Substitutions in a nanobody against a Chitinophaga DUF4843 protein

The target was a DUF4843 domain-containing protein from Chitinophaga, possibly a single domain of it. The nanobody's site spanned several strands, nearby loops and a helical patch. All structures and binding effects described here were inferred by computation, not observed.

Target sequence: MKIFPIYFLLLTALVTGCAKSELLHYTEESNVFFSYTRFSTNYDTIMINFAFQGNRTEDSAGFYVNLLGKVTPDNRLFNMTADQSSTAVADKHYRLPVNDSLFIPANANQKLVPVKILRPADLREKTVSLFLKLSPNNNFQTNMSVFNAAATDVISATNLEIIIQDILPKPDLWDNNTSALGAYSRKKLELLVANQSLLLAKFYAGTLYSTTQLTNYSRQFQTYLNNQKNAGKTITEEDGTEMKMGSAVQ

Starting nanobody: QVQLVESGGGLVQAGGSLRLSCAASGRSVSDYDMGWFRQAPGKEREFVAVVFSDGVNKDYAHSVKGRFTISRDNAKNTVYLQMNSLKPEDTAVYYCAVEIKLDDDGYEYYWGQGTQVTVSS

Structure prediction before any mutation:
């Protein structure tokens, strides 16, 4: 069964959890508001981190724009824009749908909005944010600025953040294993994982790789690095220095 | 395509601990986000915890923060829920779920059969 019914039930519960008098006021004026629901939990922030997505060059951030008010037989445009505070750059980090596609459909109470997310190289150095904002227009008001203050979780209903990054942080286990792994670099971790056919996730969570495993993998990878150097194909760090594992596997 | 089997439920006194496991089969779940839900008698199923596919990002229902810990072991195709400081209101059937992102940016959920947790006062 698709998750859509769960999203709808949760949204209804949250709206019911607000004061009924405030809800009745909004139903006299048609309003639009964001929702993004994962595991039946509402969020005002979407996280896209390409570092855990392999070689993908694009992703999509999907969320709903919802109607509070009566459905009509007409398509009705809503006003969604990227706020000026955004550090993400249009056509570099993201691409919005065309304005003519931003409408509540006839006889419907919501629109699934896909925002294309792009993977330019600057994301490896910095995290950027796209702040999306709903603003009033001839069809809709945007009076739902606080979604559920009574549940100790306050989320925005007319603002949505998309955080975009391509950051692979140093695994916590790294510092206790530098004798085998050497200095951390993302390039080293990615090449080690590929060369030894490892699971990237086991550097970060679950049953982590043991010191013995990491030493054995590091020794094998150091042999590979040496073979590449002897073949005139020295593998380097991004600063041009020779990539080396730790002193224990030299 | 994926089958989820929960285990580790049982009867425990208030203040006690249990560890739930959810073994996945039929496909690797390493690329998917996974979570726990629960349903008490006469109530709707409610969110408990999620661990994202990166294994690092996690979220919890407010009612269980600080008491429950979700984790995953992708090599064993398994997700865990460590439940500490259990209260009678934690009594429920606990369900494991895997979330699959669809091409249209929607989400599809696959569910286990559930495991009973009963916390006596």
């Amino acid at each position: 069964m698709k998750i859509f019914p769960i999203y709808f039930l949760l949204l209804t519960a949250l709206v019911t959890g607000c004061a009924k008098s405030e809800l009745l006021h909004y139903t006299e004026e048609s309003n639009v508001f964001f929702s993004y629901t994962r595991f039946s939990t509402n969020y005002d922030t979407i996280m896209i981190n390409f570092a855990f997505q392999g070689n993908r060059t694009e992703d999509s951030a999907g969320f709903y724009v919802n109607l509070l008010g009566k459905v009509t037989p007409d398509n009705r445009l809503f006003n969604m824009t990227a706020d000026q505070s955004s550090t993400a750059v249009a056509d570099k980090h993201y691409r919005l749908p065309v304005n003519d596609s931003l409408f509540i459909p006839a006889n419907a109470n919501q629109k699934l909005v896909p925002v294309k997310i792009l993977r330019p190289a600057d994301l490896r150095e910095k995290t950027v944010s796209l702040f999306l904002k709903l603003s009033p227009n001839n069809n809709f008001q945007t009076n739902m600025s606080v979604f559920n203050a009574a549940a100790t979780d306050v989320i925005s209903a007319t603002n949505l953040e998309i955080i975009i990054q391509d950051i692979l942080p140093k695994p916590d286990l790294w510092d206790n294993n530098t004798s085998a792994l050497g200095a951390y670099s993302r390039k080293k971790l990615e090449l080690l994982v590929a060369n030894q056919s490892l699971l990237l996730a086991k550097f970060y969570a679950g049953t982590l790789y043991s010191t013995t495993q990491l030493t054995n993998y590091s020794r094998q990878f150091q042999t590979y690095l040496n073979n590449q150097k002897n073949a005139g194909k020295t593998i380097t760090e991004e600063d041009g220095t020779e990539m080396k594992m730790g002193s224990a596997v030299q | 395509q994926v089958q989820l089997v929960e285990s580790g439920g049982g009867l425990v006194q208030a203040g006690g601990s249990l560890r739930l496991s959810c073994a996945a089969s039929g496909r690797s779940v390493s690329d998917y986000d996974m979570g726990w839900f629960r349903q008490a008698p006469g109530k709707e199923r409610e969110f408990v915890a999620v661990v994202f596919s990166d294994g690092v990002n996690k979220d919890y229902a407010h009612s269980v923060k600080g008491r429950f810990t979700i984790s995953r072991d992708n090599a064993k195709n398994t997700v865990y829920l460590q439940m500490n400081s259990l209260k009678p209101e934690d009594t429920a059937v606990y369900y494991c779920a895997v979330e699959i992102k669809l091409d249209d940016d929607g989400y599809e959920y696959y569910w286990g059969q559930g495991t009973q947790v009963t916390v006596s006062s």

Residues are numbered sequentially along each chain, not by an antibody scheme. At the start, target Phe39 lay among binder Asp33, Phe37, Phe47, Val50, Glu99 and Tyr109, while target Arg38 formed salt bridges with binder Asp33 and Glu99. CDR3 also reached target Asp59 and Ser60, and CDR2 met target Tyr43, Phe52 and Tyr204. Each design was built on, and compared with, the best design so far.

The first design was D105F+E108L, in CDR3. Binder Asp105 had hydrogen-bonded to target Ser60 and rested against Gly62, while binder Glu108 had no lasting contact. Computed binding went down sharply. No reliable pose emerged, so neither substitution could be singled out.

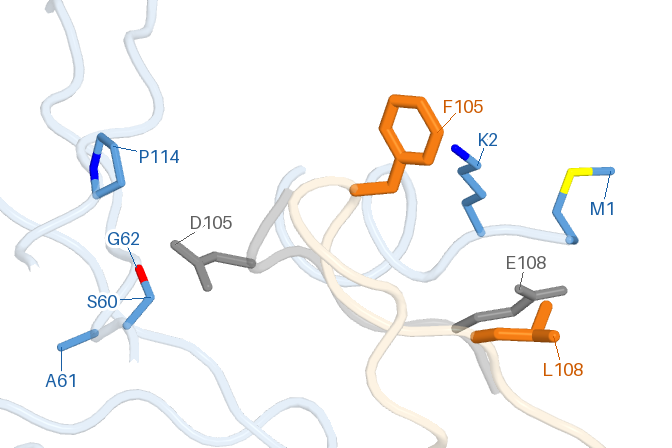
D105F+E108L laid onto the earlier pose near target Ser60, Gly62 and Pro114, with old side chains gray, new ones orange and target residues blue. Only one of the repeated predictions is pictured each time, with dashes for its possible hydrogen bonds; only those that persist from model to model count as bonds in the text.

D103E+Y107R changed binder Asp103, which had no steady partner on the target, and Tyr107, which lay against target Arg38. The pair was predicted to boost binding and was carried forward. Glu103 remained unengaged, Arg107 lay against Arg38 despite their like charges, and binder Asp105 gained contact with target Leu112. Arginines can stack their flat guanidinium groups, and nearby binder acids may have eased the repulsion.

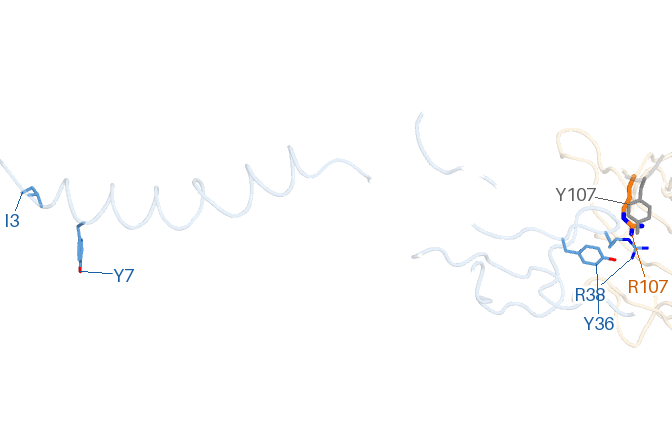
Y107R beside target Tyr36 and Arg38.

In CDR2, F52Y added a hydroxyl to binder Phe52, whose ring touched target Arg38. This was expected to hurt binding greatly. The complex could not be modelled with confidence; perhaps the hydroxyl lacked room or a hydrogen-bond partner.

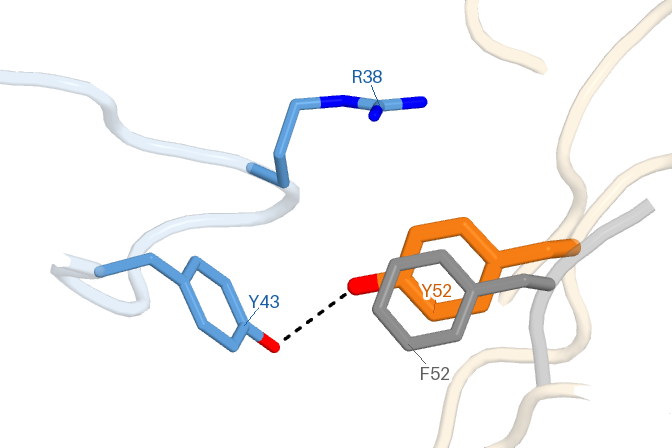
F52Y with target Arg38 and Tyr43.

D59F+G106A replaced binder Asp59, a CDR2 residue hydrogen-bonded to target Tyr43, and CDR3 Gly106, which grazed target Leu112. Computed binding fell steeply, and no dependable pose was found. Phenylalanine could not supply that hydrogen bond, a possible cost, though the alanine may also have mattered.

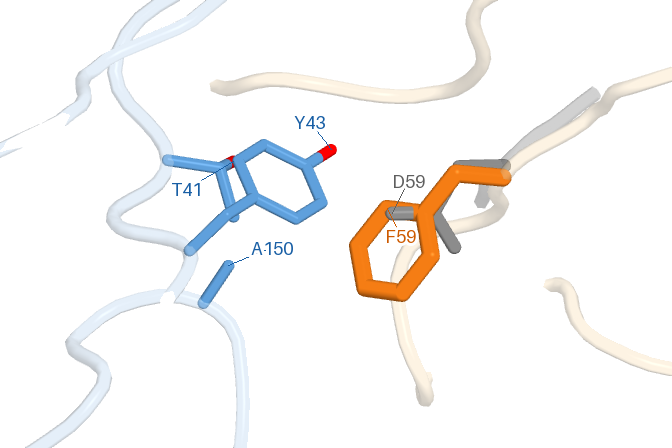
D59F near target Thr41 and Tyr43.

D105Y alone exchanged the binder aspartate that touched target Ser60, Gly62 and Leu112. It was predicted to diminish binding severely. Without a trustworthy pose, it could only be inferred that a large ring fitted poorly against this strand.

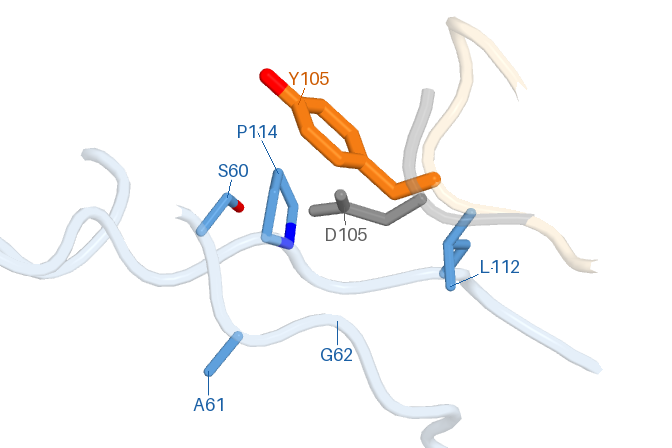
D105Y facing target Ser60, Gly62 and Leu112.

Next came E99L in CDR3, where Glu99 had touched target Phe39 and formed a salt bridge with Arg38. Computed binding dropped far below that of the best design so far. The nanobody could not be placed reliably, possibly because leucine offered no polar partner to this target loop.

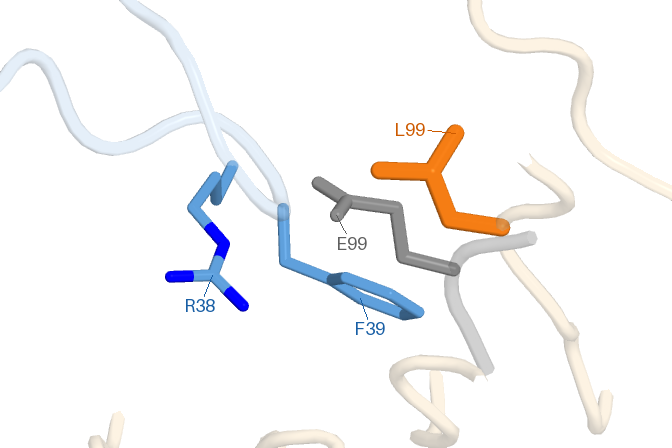
E99L beside target Arg38 and Phe39.

L102G+R107Y removed the side chain of binder Leu102, which had no stable contact, and returned Arg107, against target Arg38, to tyrosine. Together they were expected to hurt binding badly. Tyr107 still met Arg38, but binder Asp105 lost its packing against target Gly62 and Leu112. Either the reversion or the flexible glycine may have unsettled CDR3.

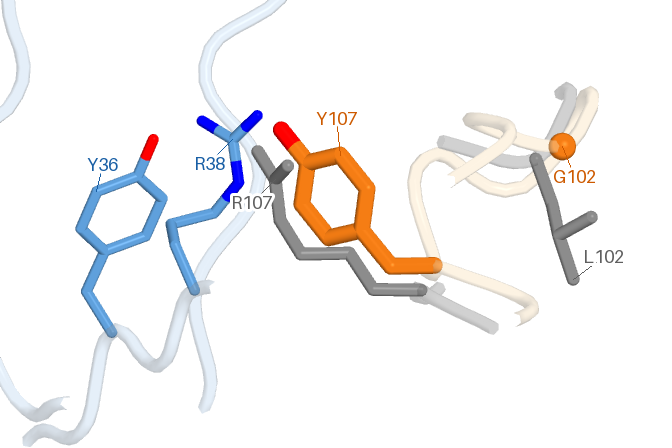
L102G+R107Y with target Tyr36 and Arg38.

G106Y+Y109L altered binder Gly106, barely in reach of target Leu112, and Tyr109, which touched target Phe39 and hydrogen-bonded to its backbone. Computed binding went up, and both substitutions were kept. Tyr106 now packed against Leu112, and Leu109 stayed against Phe39. Binder Glu99 took over the backbone hydrogen bond, giving up its salt bridge with target Arg38. The gain could have come from the added packing, this rearrangement or both.

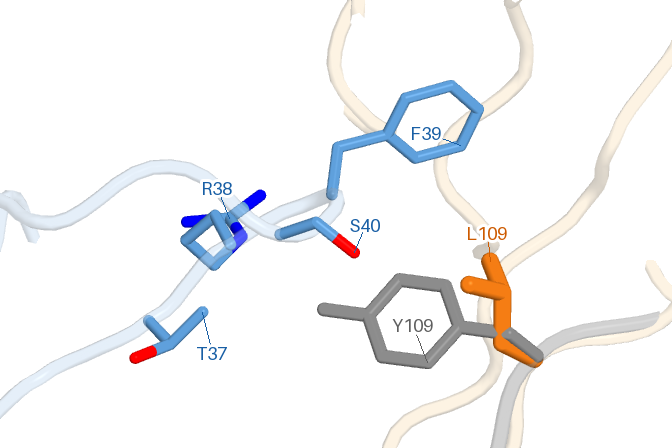
Y109L beside target Arg38, Phe39 and Ser40.

G55W put tryptophan in place of a CDR2 glycine that had only brushed target Tyr204. It was expected to help binding, and this became the best design so far. The indole lay against target Phe52, Leu200 and Ala201, probably helping by covering their nonpolar surface. Hydrogen bonds also formed from binder Ser53 to target Arg38 and between the backbones of binder Arg72 and target Gly206, while binder Val56 lost contact with target Phe52.

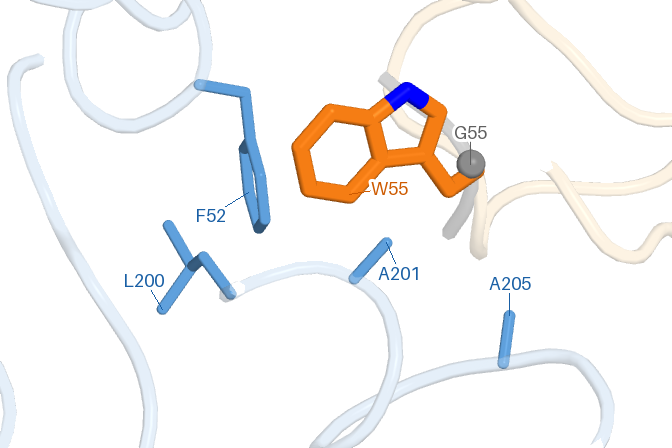
G55W among target Phe52, Leu200 and Ala201.

A97L+D105G enlarged binder Ala97, which touched target Phe39, and stripped Asp105 of the side chain bonded to target Ser60. The combination was predicted to diminish binding greatly. Leu97 met Phe39, but binder Leu109 no longer did, and Gly105 scarcely reached the target. Crowding around Phe39, the missing hydrogen bond or both may have been responsible.

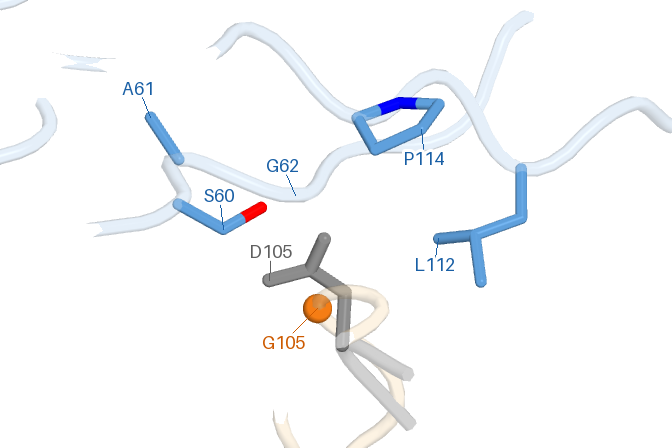
D105G near target Ser60, Gly62 and Leu112.

M34I+D105S changed CDR1 Met34, at the fringe of target Phe39, along with the same binder aspartate. Computed binding went down. Ile34 remained marginal, while Ser105 kept the hydrogen bond to target Ser60 without packing against Gly62 or Leu112. Hydrogen bonds from binder Ser53 to target Arg38 and binder Arg107 to target Tyr36 also disappeared, which may have contributed.

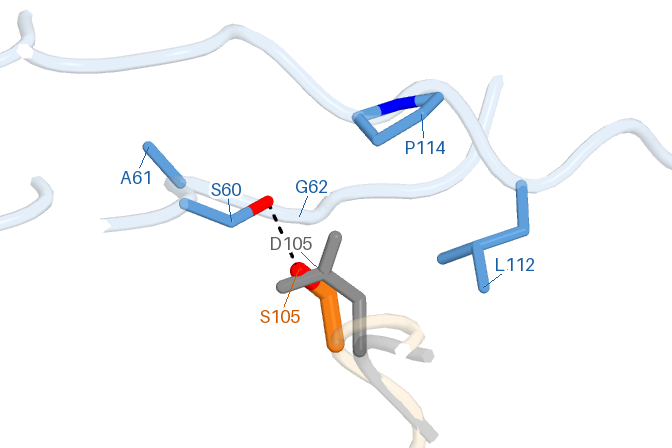
D105S with target Ser60, Gly62 and Leu112.

D105G+Y106G removed two binder side chains that lay against target Leu112, the aspartate also bonding to target Ser60. Predicted binding was about unchanged, and the pair was not adopted. Both glycines made only glancing contact, but binder Asp104 reached Leu112 and binder Trp55 gained target Tyr204. Those contacts may have compensated, suggesting that Asp105 was dispensable in a more flexible loop.

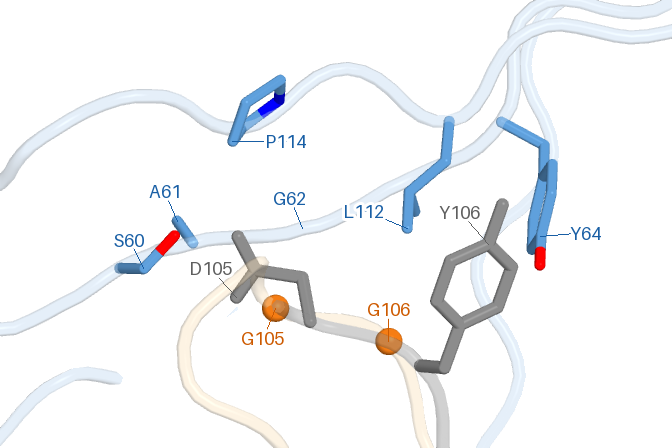
D105G+Y106G near target Ser60, Tyr64 and Leu112.

Y106F took the hydroxyl off the binder ring resting on target Leu112. Computed binding held roughly level, so tyrosine stayed. Phenylalanine made the same contact, implying that the hydroxyl added little.

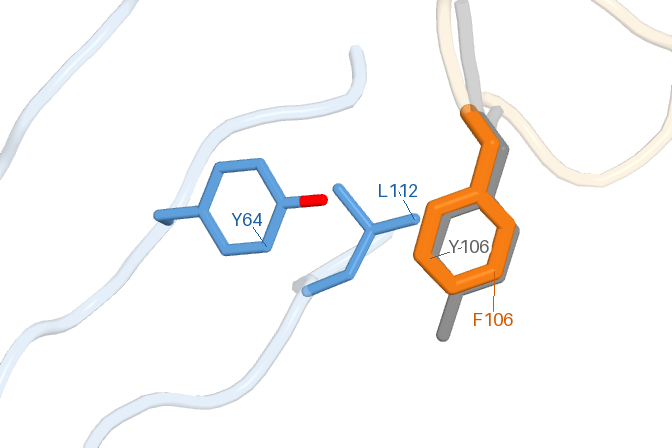
Y106F beside target Tyr64 and Leu112.

D105Y+R107T replaced binder Asp105, the partner of target Ser60, and Arg107, which touched target Arg38 and hydrogen-bonded to Tyr36. This design was expected to hurt binding. Tyr105 lay against target Ser60 and Pro114 without the hydrogen bond, and Thr107 made no persistent contact. The new packing apparently did not repay the lost interactions.

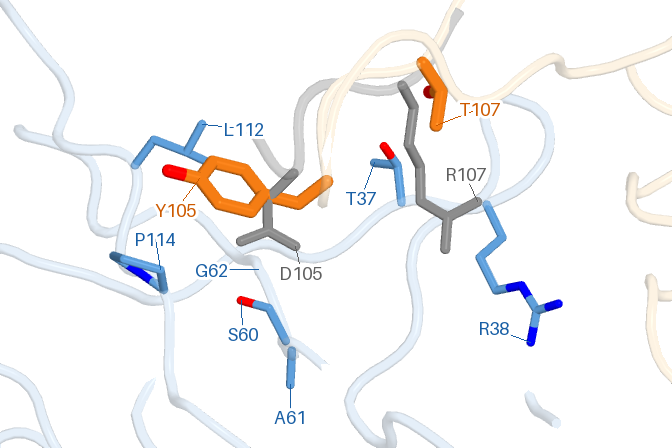
D105Y+R107T with target Arg38, Ser60 and Pro114.

W55G+E99N removed the binder indole from target Phe52, Leu200 and Ala201, and changed the glutamate bonded to the backbone of target Phe39. Computed binding plunged. Asn99 kept that bond, but Gly55 only skimmed Ala201, the pose shifted, and binder Asp33 lost contact with Phe39. Losing the tryptophan's packing was a likely cause, though losing the charge at position 99 could also have counted.

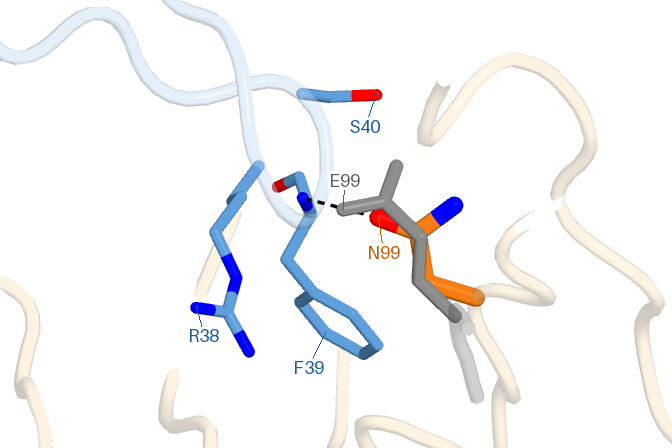
E99N near target Arg38, Phe39 and Ser40.

D59M+D105Y exchanged the binder aspartates that hydrogen-bonded to target Tyr43 and Ser60, respectively. It was predicted to diminish binding sharply. Met59 rested on Tyr43, and Tyr105 on target Leu112 and Pro114, but both hydrogen bonds were gone, as were those from binder Ser53 and Arg107. Bulk seemed a poor replacement for these polar contacts.

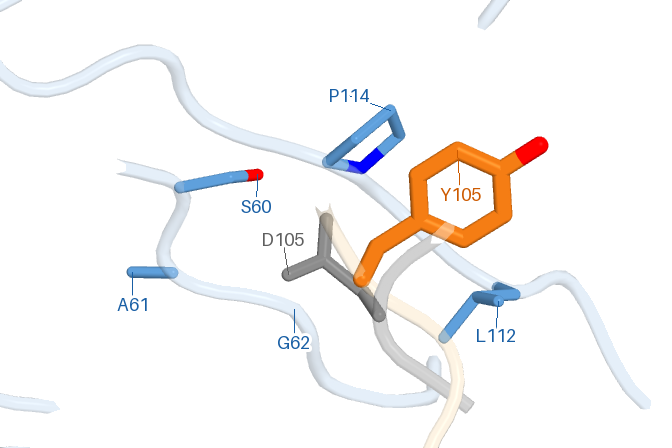
D105Y beside target Ser60, Leu112 and Pro114.

The best design overall carried G55W+D103E+G106Y+Y107R+Y109L. Its computed binding was far better than that of the starting nanobody, and its interface was modelled with confidence.

Final nanobody: QVQLVESGGGLVQAGGSLRLSCAASGRSVSDYDMGWFRQAPGKEREFVAVVFSDWVNKDYAHSVKGRFTISRDNAKNTVYLQMNSLKPEDTAVYYCAVEIKLEDDYRELYWGQGTQVTVSS

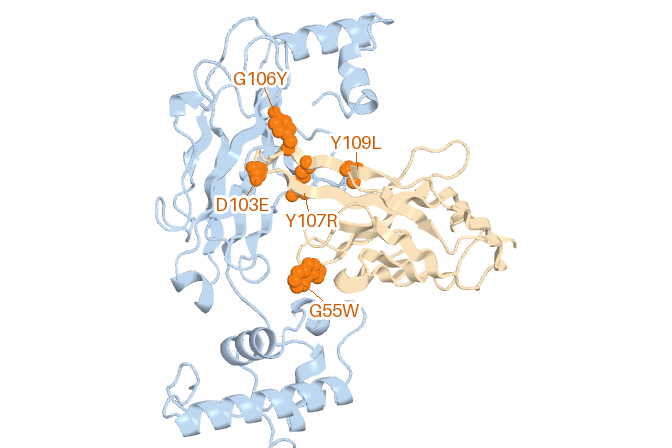
The final complex, with the target pale blue, the binder pale orange and side chains that differ from the start as orange spheres.

The predictions favored a binder that surrounded target Phe39 with nonpolar side chains, here Phe37, Phe47, Val50, Ala97 and Leu109, while binder Glu99 hydrogen-bonded to its backbone. They favored meeting target Arg38 with an acid at binder position 33, phenylalanine at 52 and serine at 53, alongside an arginine at 107 that also reached target Tyr36. Large rings suited two former glycine positions: tryptophan at 55 against target Phe52, Leu200 and Ala201, and tyrosine or phenylalanine at 106 against target Leu112. Only the tryptophan's predicted benefit was shown by a single substitution.

Elsewhere the favored contacts were polar: binder Asp59 with target Tyr43, binder Asp105 with target Ser60 and, though never varied, binder Lys101 with target Asp59 and framework Arg72 and Asp73 with target Gly206 and Thr207. The predictions argued against tyrosine at binder position 52, leucine at 99 and aromatic rings at 105. Less certainly, because they were tried only in pairs, they also disfavored nonpolar replacements at 59 and leucine at 97.